Interviewer: The starting design is a nanobody against a PIN domain-containing protein from Cyanophyceae, with both chains numbered sequentially.

Target: MIKAIIADTIPLYALVDSSDQYYGKARSELLKIQQLKIQVIIPYPIALECYSLVLYRLGNQNAHRFAQQIKDSAQLIQPTNEDYHLAWQKIKQYSDQKITLFDAVTATISQRLNYPVWTYDYHFDLMSIPIWRDS

Starting nanobody: QVQLVETGGGLVQAGGSLRLSCAASGNTFSDYDMGWFRQAPGKQRELVAAINIHEDTFYADSVKGRFTISRDNTKGSVYLQMNSLKPEDTAVYYCAAYELNLLKPQVHYWGRGTQVTVSS

Predicted starting complex, target first:
């Protein structure tokens, strides 16, 4: 039924940090995603953001392991120039919210590809972006 | 390096219970996430329940509320308590040691399997 999801940093980071409040939830959800054969698509800005967080919080060894898993993945995509243009428009549209450009470009890609976002961030609900949830 | 042996399978009437055990050998049991998979005749092998090294658990929708996975790292064992069994639960159940990976499922070791048959 659902063929792919667009991953946000929150669940991706939680997969590698055992002290993260979402560690168990993210790992359980990835098992379900794999059971359902859902493709995980990772926008490059999200991969870069998550790598930076892993590097600063968990150190070089963990960051390099994360990077290797991402580098070997066929699911990485680059946003288009139009994706970034529309992401800036989202920032302006929701100027009273703390929405990052990472969130905005992820939302734009979700709308363009018509796949839900894998996230625990309520800002995607505010932007009316479908969120994939294990139910 | 790790050998997995399942026990506890058998024939049970619908509504009954079984407890599967998986004994792991080798010096790295505590390094792996563990899972129970099942394969019914003519079907693909499917994940039933999983438990990571921190004891967080996952259950397939078809078994939530009826099955409970647990592990004992001291004994090197993983268990599946199966309650309220249905004929649809009939399958060969396999213990597995795996590593979670975004690229693809990474089952490193499979057990030999144990048959569970649920009669109506």
């Amino acid at each position: 039924m659902i063929k792919a999801i667009i991953a946000d940093t929150i669940p991706l980071y939680a997969l590698v940090d055992s002290s993260d409040q979402y560690y168990g939830k993210a790992r359980s959800e990835l098992l379900k995603i794999q059971q359902l054969k859902i493709q995980v698509i990772i926008p490059y800005p999200i991969a870069l953001e998550c790598y930076s967080l892993v590097l600063y919080r968990l150190g070089n060894q963990n960051a390099h392991r994360f990077a290797q898993q991402i580098k070997d993945s066929a699911q990485l995509i680059q946003p288009t120039n139009e994706d970034y243009h529309l992401a800036w428009q989202k920032i302006k549209q929701y100027s009273d919210q703390k929405i990052t450009l990472f969130d905005a470009v992820t939302a734009t890609i979700s709308q363009r590809l018509n796949y839900p976002v894998w996230t625990y961030d309520y800002h995607f609900d505010l932007m009316s972006i479908p969120i994939w949830r294990d139910s | 390096q790790v050998q997995l042996v399942e026990t506890g399978g058998g024939l049970v009437q619908a509504g009954g219970s079984l407890r599967l055990s998986c004994a792991a050998s080798g010096n790295t049991f505590s390094d792996y996430d563990m899972g129970w998979f099942r394969q019914a005749p003519g079907k693909q092998r499917e994940l039933v329940a999983a438990i990571n090294i921190h004891e967080d658990t996952f259950y397939a929708d078809s078994v939530k509320g009826r099955f409970t996975i647990s592990r004992d790292n001291t004994k090197g064992s993983v268990y599946l308590q199966m309650n309220s069994l249905k004929p649809e639960d009939t399958a060969v159940y396999y213990c597995a040691a795996y590593e979670l990976n975004l690229l693809k499922p990474q089952v490193h070791y499979w057990g030999r399997g144990t048959q569970v048959t649920v009669s109506s």

How does it sit?

Designer: All structures and outcomes here are computed, and none is measured. The nanobody covers a mostly helical surface. In CDR2, H54 touches target S18 and Y23, D56 meets G24, and F58 lies across S28, L31 and K32. In CDR3, L100 rests on target R27, L30 and L31, L102 reaches L12, L30 and I70, and L103 touches S73. Binder D33 and D61 form salt bridges with target R27 and K32, respectively.

Interviewer: What does D56→V do in CDR2?

Designer: It is predicted to bind more weakly than the start. Aspartate lies against target G24, but with valine there is no reliable pose, so contacts cannot explain the loss.

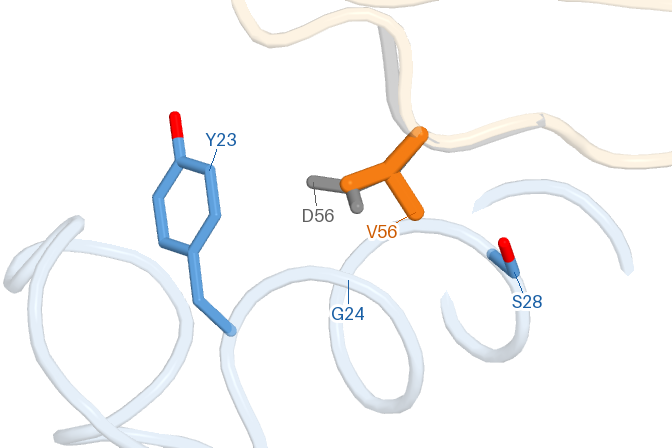
D56→V laid onto the earlier pose near target Y23, G24 and S28, with the old side chain gray, the new one orange and target residues blue. Each close-up shows one of several predicted models, with close polar atoms joined by dashes; only those that persist from model to model count as bonds in the text.

Interviewer: And T57→I in CDR2 with L103→F in CDR3?

Designer: The pair underperforms in silico. Binder T57 only grazes target S28, while L103 touches S73. Both replacements add hydrophobic bulk, but the resulting pose is uncertain and neither can be singled out.

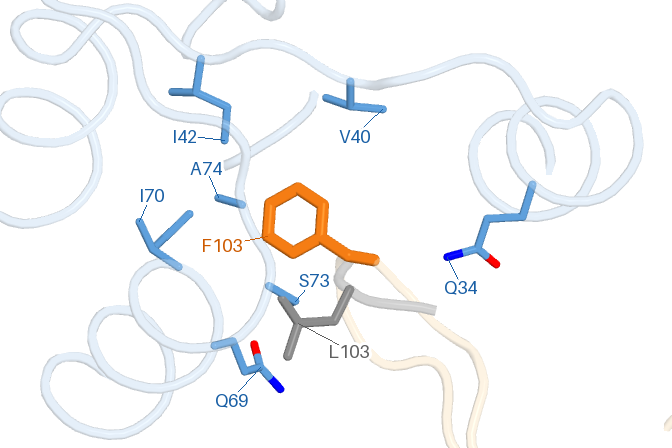
L103→F among target Q34, V40, I42, I70 and S73.

Interviewer: What about A50→M in CDR2 with L103→H?

Designer: This is computed to be unfavorable. Methionine lengthens a side chain that just brushes target L31, and histidine puts a polar ring where leucine meets S73. No dependable pose shows which matters.

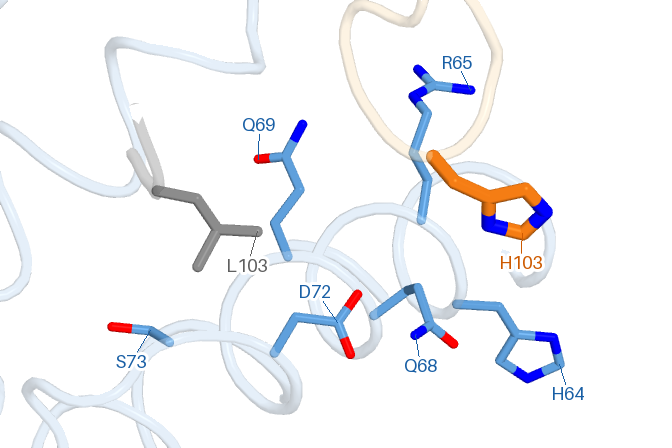
L103→H laid onto the earlier pose near target Q69, D72 and S73.

Interviewer: How does F58→Y in CDR2 fare with L102→I in CDR3?

Designer: Together they are predicted to impair binding, so the start remains the incumbent, our best design so far. These modest changes affect the ring over target L31 and the leucine reaching L12, L30 and I70. Their new contacts cannot be established.

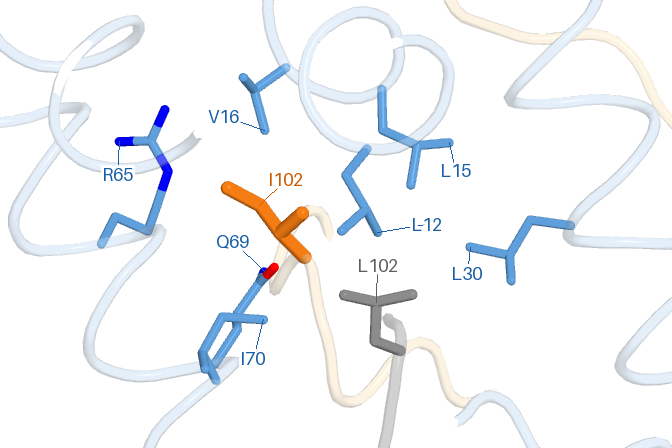
L102→I laid onto the earlier pose near target L12, L30 and I70.

Interviewer: What happens with P105→L in CDR3?

Designer: It is predicted to bind far more tightly and becomes the incumbent. Proline scarcely reaches target Q34, whereas leucine settles against L31. Binder L103 gains target A74 and K104 gains S73, although L102 loses L12. Leucine probably covers more hydrophobic surface, and removing proline may let the loop settle differently.

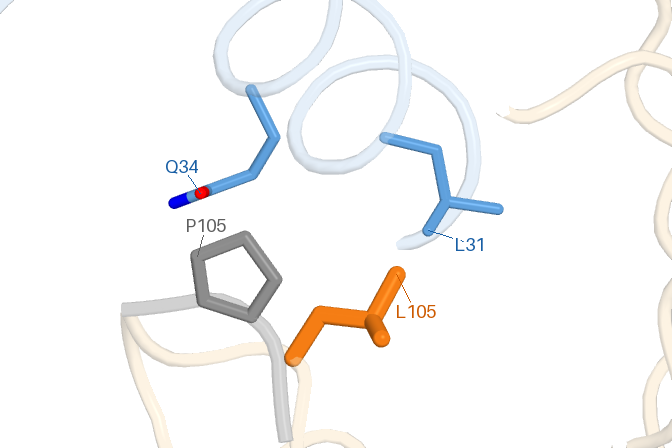
P105→L beside target L31 and Q34.

Interviewer: On that background, what about L102→G?

Designer: It outperforms the incumbent in silico and is carried forward. Leucine, by now against target L15, F66, Q69 and I70, gives way to a glycine that only skims L30, Q69 and S73. Its neighbors gain, however: binder N101 hydrogen-bonds to target Q69, and L103 reaches L30 and makes a backbone hydrogen bond to S73. I infer that room or flexibility here is worth more than the leucine's contacts.

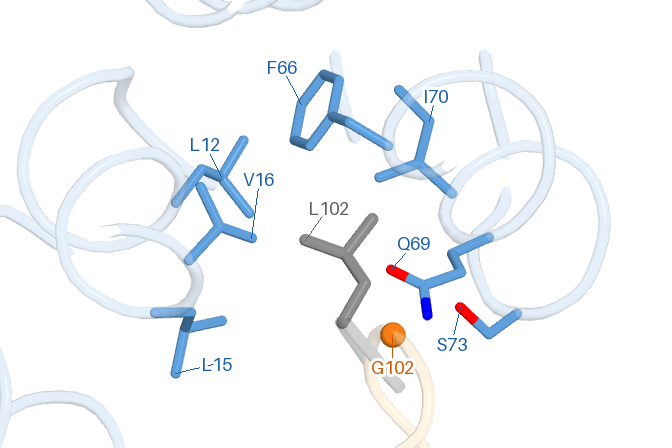
L102→G near target L15, F66, Q69 and I70.

Interviewer: And G102→P at the same position?

Designer: That is predicted to bind much more weakly. Proline contacts target L15, V16 and Q69 more fully than glycine touches anything, and CDR2 gains hydrogen bonds. But framework L47 loses its backbone hydrogen bond to target Q35, and binder H54 trades packing against S18 for a hydrogen bond. The rigid ring may force a less suitable loop shape.

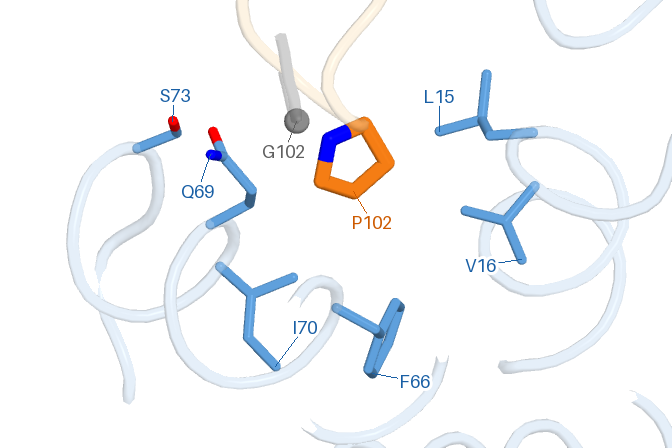
G102→P near target L15, V16 and Q69.

Interviewer: What do D56→L and F58→Q do together in CDR2?

Designer: They are computed to be strongly unfavorable. Leucine keeps the contact with target G24. Glutamine hydrogen-bonds to S28 and still touches K32, but gives up the ring's contact with L31. The bond from binder L47 to target Q35 also goes. Uncovering L31 is a plausible cost, though the substitutions are not separated.

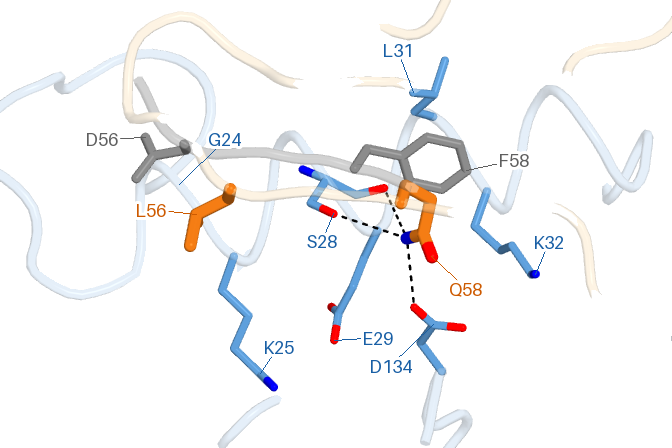
D56→L and F58→Q near target G24, S28, L31 and K32.

Interviewer: What about L105→I in CDR3?

Designer: It underperforms the incumbent in silico. Isoleucine touches target L31 and Q34 but lacks the backbone hydrogen bond to Q34 that leucine now makes, and binder L103 loses packing against S73. Branching next to the backbone may disturb the loop even though hydrophobicity is similar.

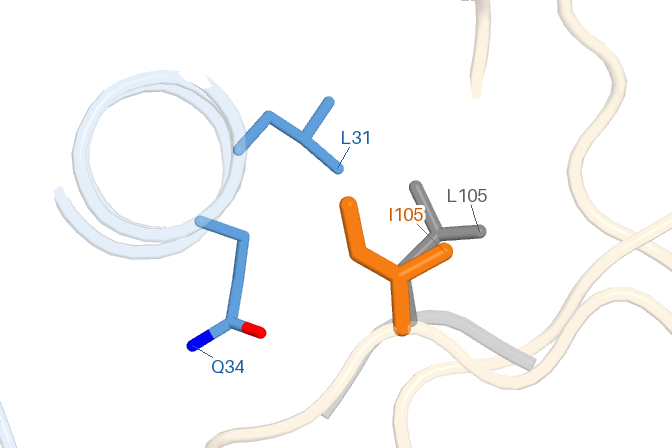
L105→I beside target L31 and Q34.

Interviewer: And A50→I with D56→L?

Designer: The combination is predicted to impair binding severely. Isoleucine has no lasting contact where alanine grazes target L31, and leucine moves from G24 to S18 and Y23 as the nanobody shifts. CDR3 gains contacts, but binder F58 leaves target L31 and L47 loses its bond to Q35. Either substitution could drive the movement.

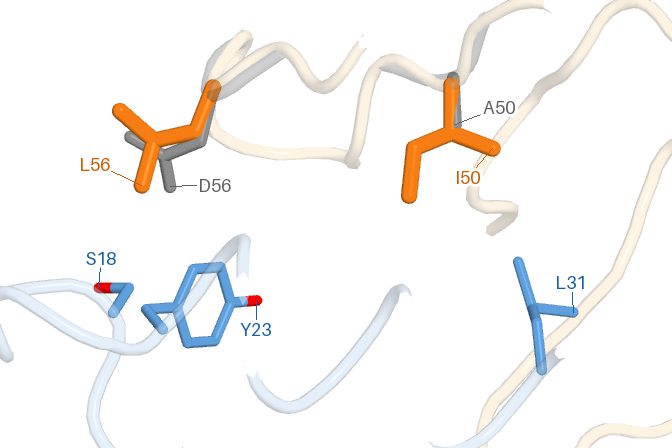
A50→I and D56→L near target S18, Y23 and L31, with the old binder laid onto the new pose.

Interviewer: How does F58→Y do by itself?

Designer: It is predicted to bind more tightly and becomes the incumbent. Tyrosine keeps the contacts with target L31 and K32 and adds S28. Binder L47 gains packing against Q35, while L103 loses some against S73. A ring with a polar tip seems to suit this partly polar surface. The earlier loss with this substitution may reflect L102→I or the different background.

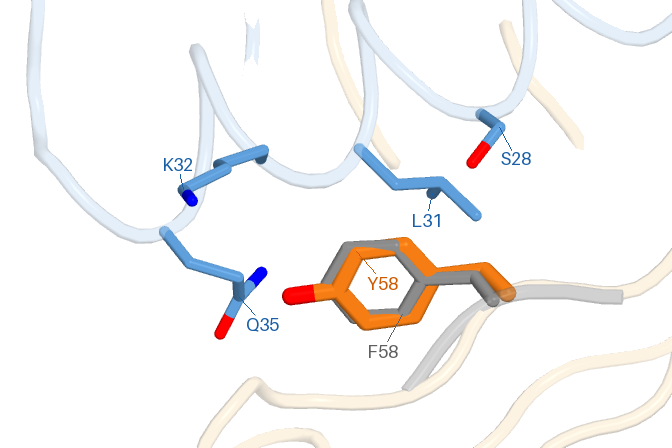
F58→Y near target S28, L31, K32 and Q35.

Interviewer: What comes of Y58→K with L103→D?

Designer: That design underperforms badly in silico and has no trustworthy pose. Lysine replaces the ring beside target K32, risking repulsion. Aspartate puts charge where leucine meets target L30, V40 and A74. Either could be costly.

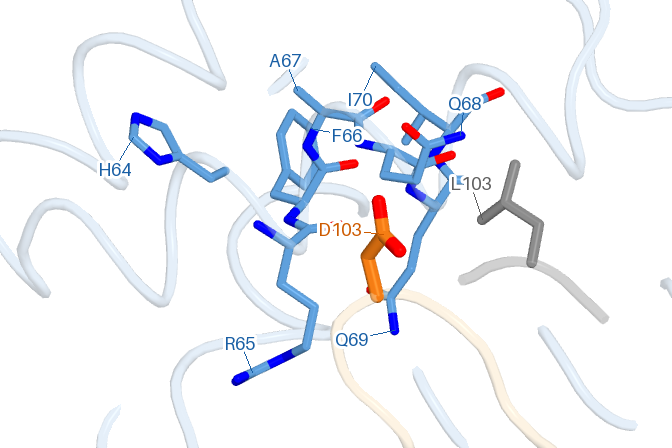
L103→D laid onto the earlier pose near target F66, Q69 and I70.

Interviewer: What about A50→W alone?

Designer: It is predicted to bind far more weakly. In place of alanine's light touch on target L31, tryptophan presses against G24, R27 and S28. The pose shifts, parting binder L47 from target Q35 and H54 from S18. The large ring seems to make its contacts by displacing the rest of the interface.

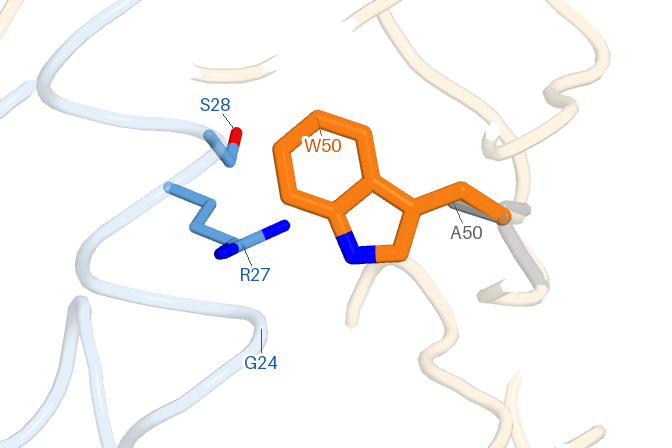
A50→W near target G24, R27 and S28, with the old binder laid onto the new pose.

Interviewer: And L100→N with L105→D in CDR3?

Designer: They are computed to be highly unfavorable. In the incumbent, L100 lies against target R27 and L30, and L105 against L31. Polar replacements would cover those target leucines poorly, but without a credible pose that remains an inference about the pair.

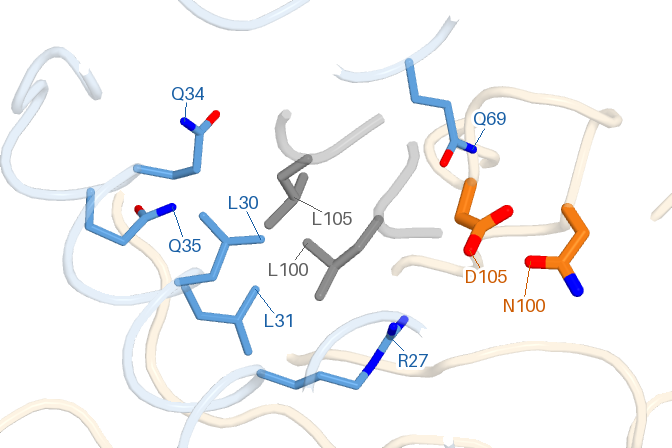
L100→N and L105→D laid onto the earlier pose near target R27, L30, L31 and Q34.

Interviewer: How about D56→V in CDR2 with N101→I in CDR3?

Designer: The pair is predicted to improve binding, and both are kept. Valine adds target Y23 to the G24 contact, and binder N52 gains a hydrogen bond to Y23. Isoleucine rests against target Q69, trading away asparagine's hydrogen bond, while binder G102 now bonds to Q69 through the backbone. Since D56→V alone is unfavorable in the starting design, the gain could come from isoleucine, the changed background or the combination.

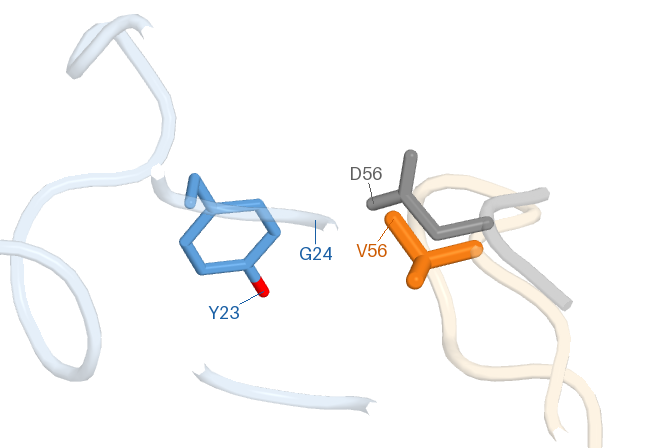
D56→V beside target Y23 and G24.

Interviewer: What do T57→N and Y58→L do in CDR2?

Designer: They are predicted to impair binding greatly. Asparagine loses threonine's faint contact with target S28. Leucine touches S28 and L31 but misses K32, which tyrosine covers. A flat ring may span L31 and the lysine's hydrocarbon stem better, though the cause is not isolated.

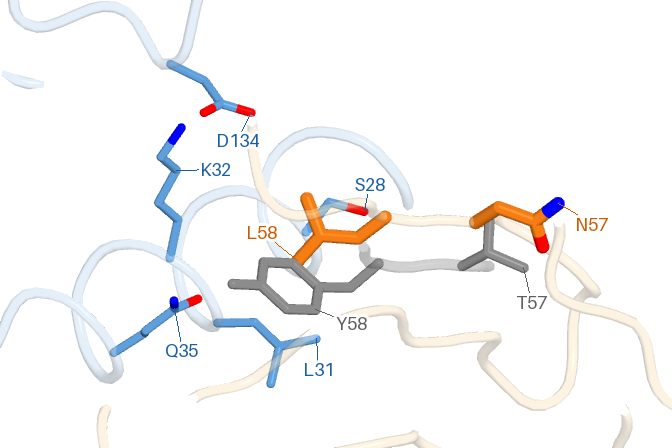
T57→N and Y58→L near target S28, L31 and K32.

Interviewer: Which design is best overall?

Designer: The one carrying D56→V, F58→Y, N101→I, L102→G and P105→L. It is predicted to bind far more tightly than the start, and its modelled interface is confident.

Final nanobody: QVQLVETGGGLVQAGGSLRLSCAASGNTFSDYDMGWFRQAPGKQRELVAAINIHEVTYYADSVKGRFTISRDNTKGSVYLQMNSLKPEDTAVYYCAAYELIGLKLQVHYWGRGTQVTVSS

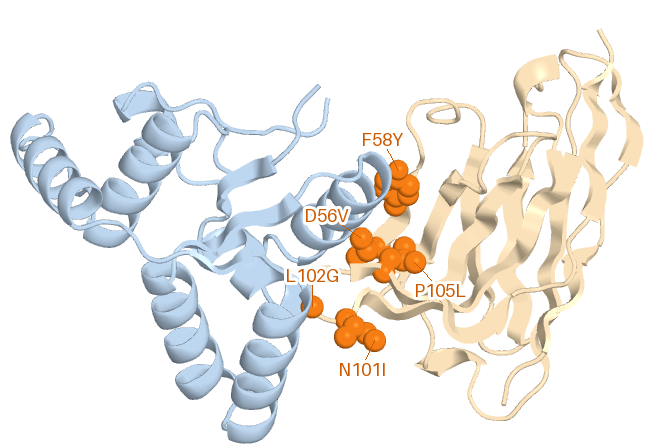
The whole final complex, with the target pale blue, the binder pale orange and side chains that differ from the start as orange spheres.

Interviewer: So what does this target want from a binder?

Designer: The predictions favor hydrophobic cover around target L30 and L31, supplied by binder L47, Y58, Y98, L100, L103 and L105. Leucine at 105 beats both proline and isoleucine, and tyrosine is preferred at 58, spanning target L31 and K32. Glycine at 102 appears to let L103 settle in, and that leucine ends up among target L12, L30, V40, I70 and A74. Binder V56 and I101 are supported only as a pair.

Around that core, the best design keeps salt bridges from binder D33 and D61 to target R27 and K32, and backbone hydrogen bonds involving target Q34, Q35, Q69 and S73.

The predictions argue against bulk at binder position 50 and proline at 102. On evidence from paired substitutions only, they also discourage losing the ring at 58 or putting polar side chains at 100, 103 and 105. They favor side chains that fit without disturbing their neighbors, even over ones that touch more of the target.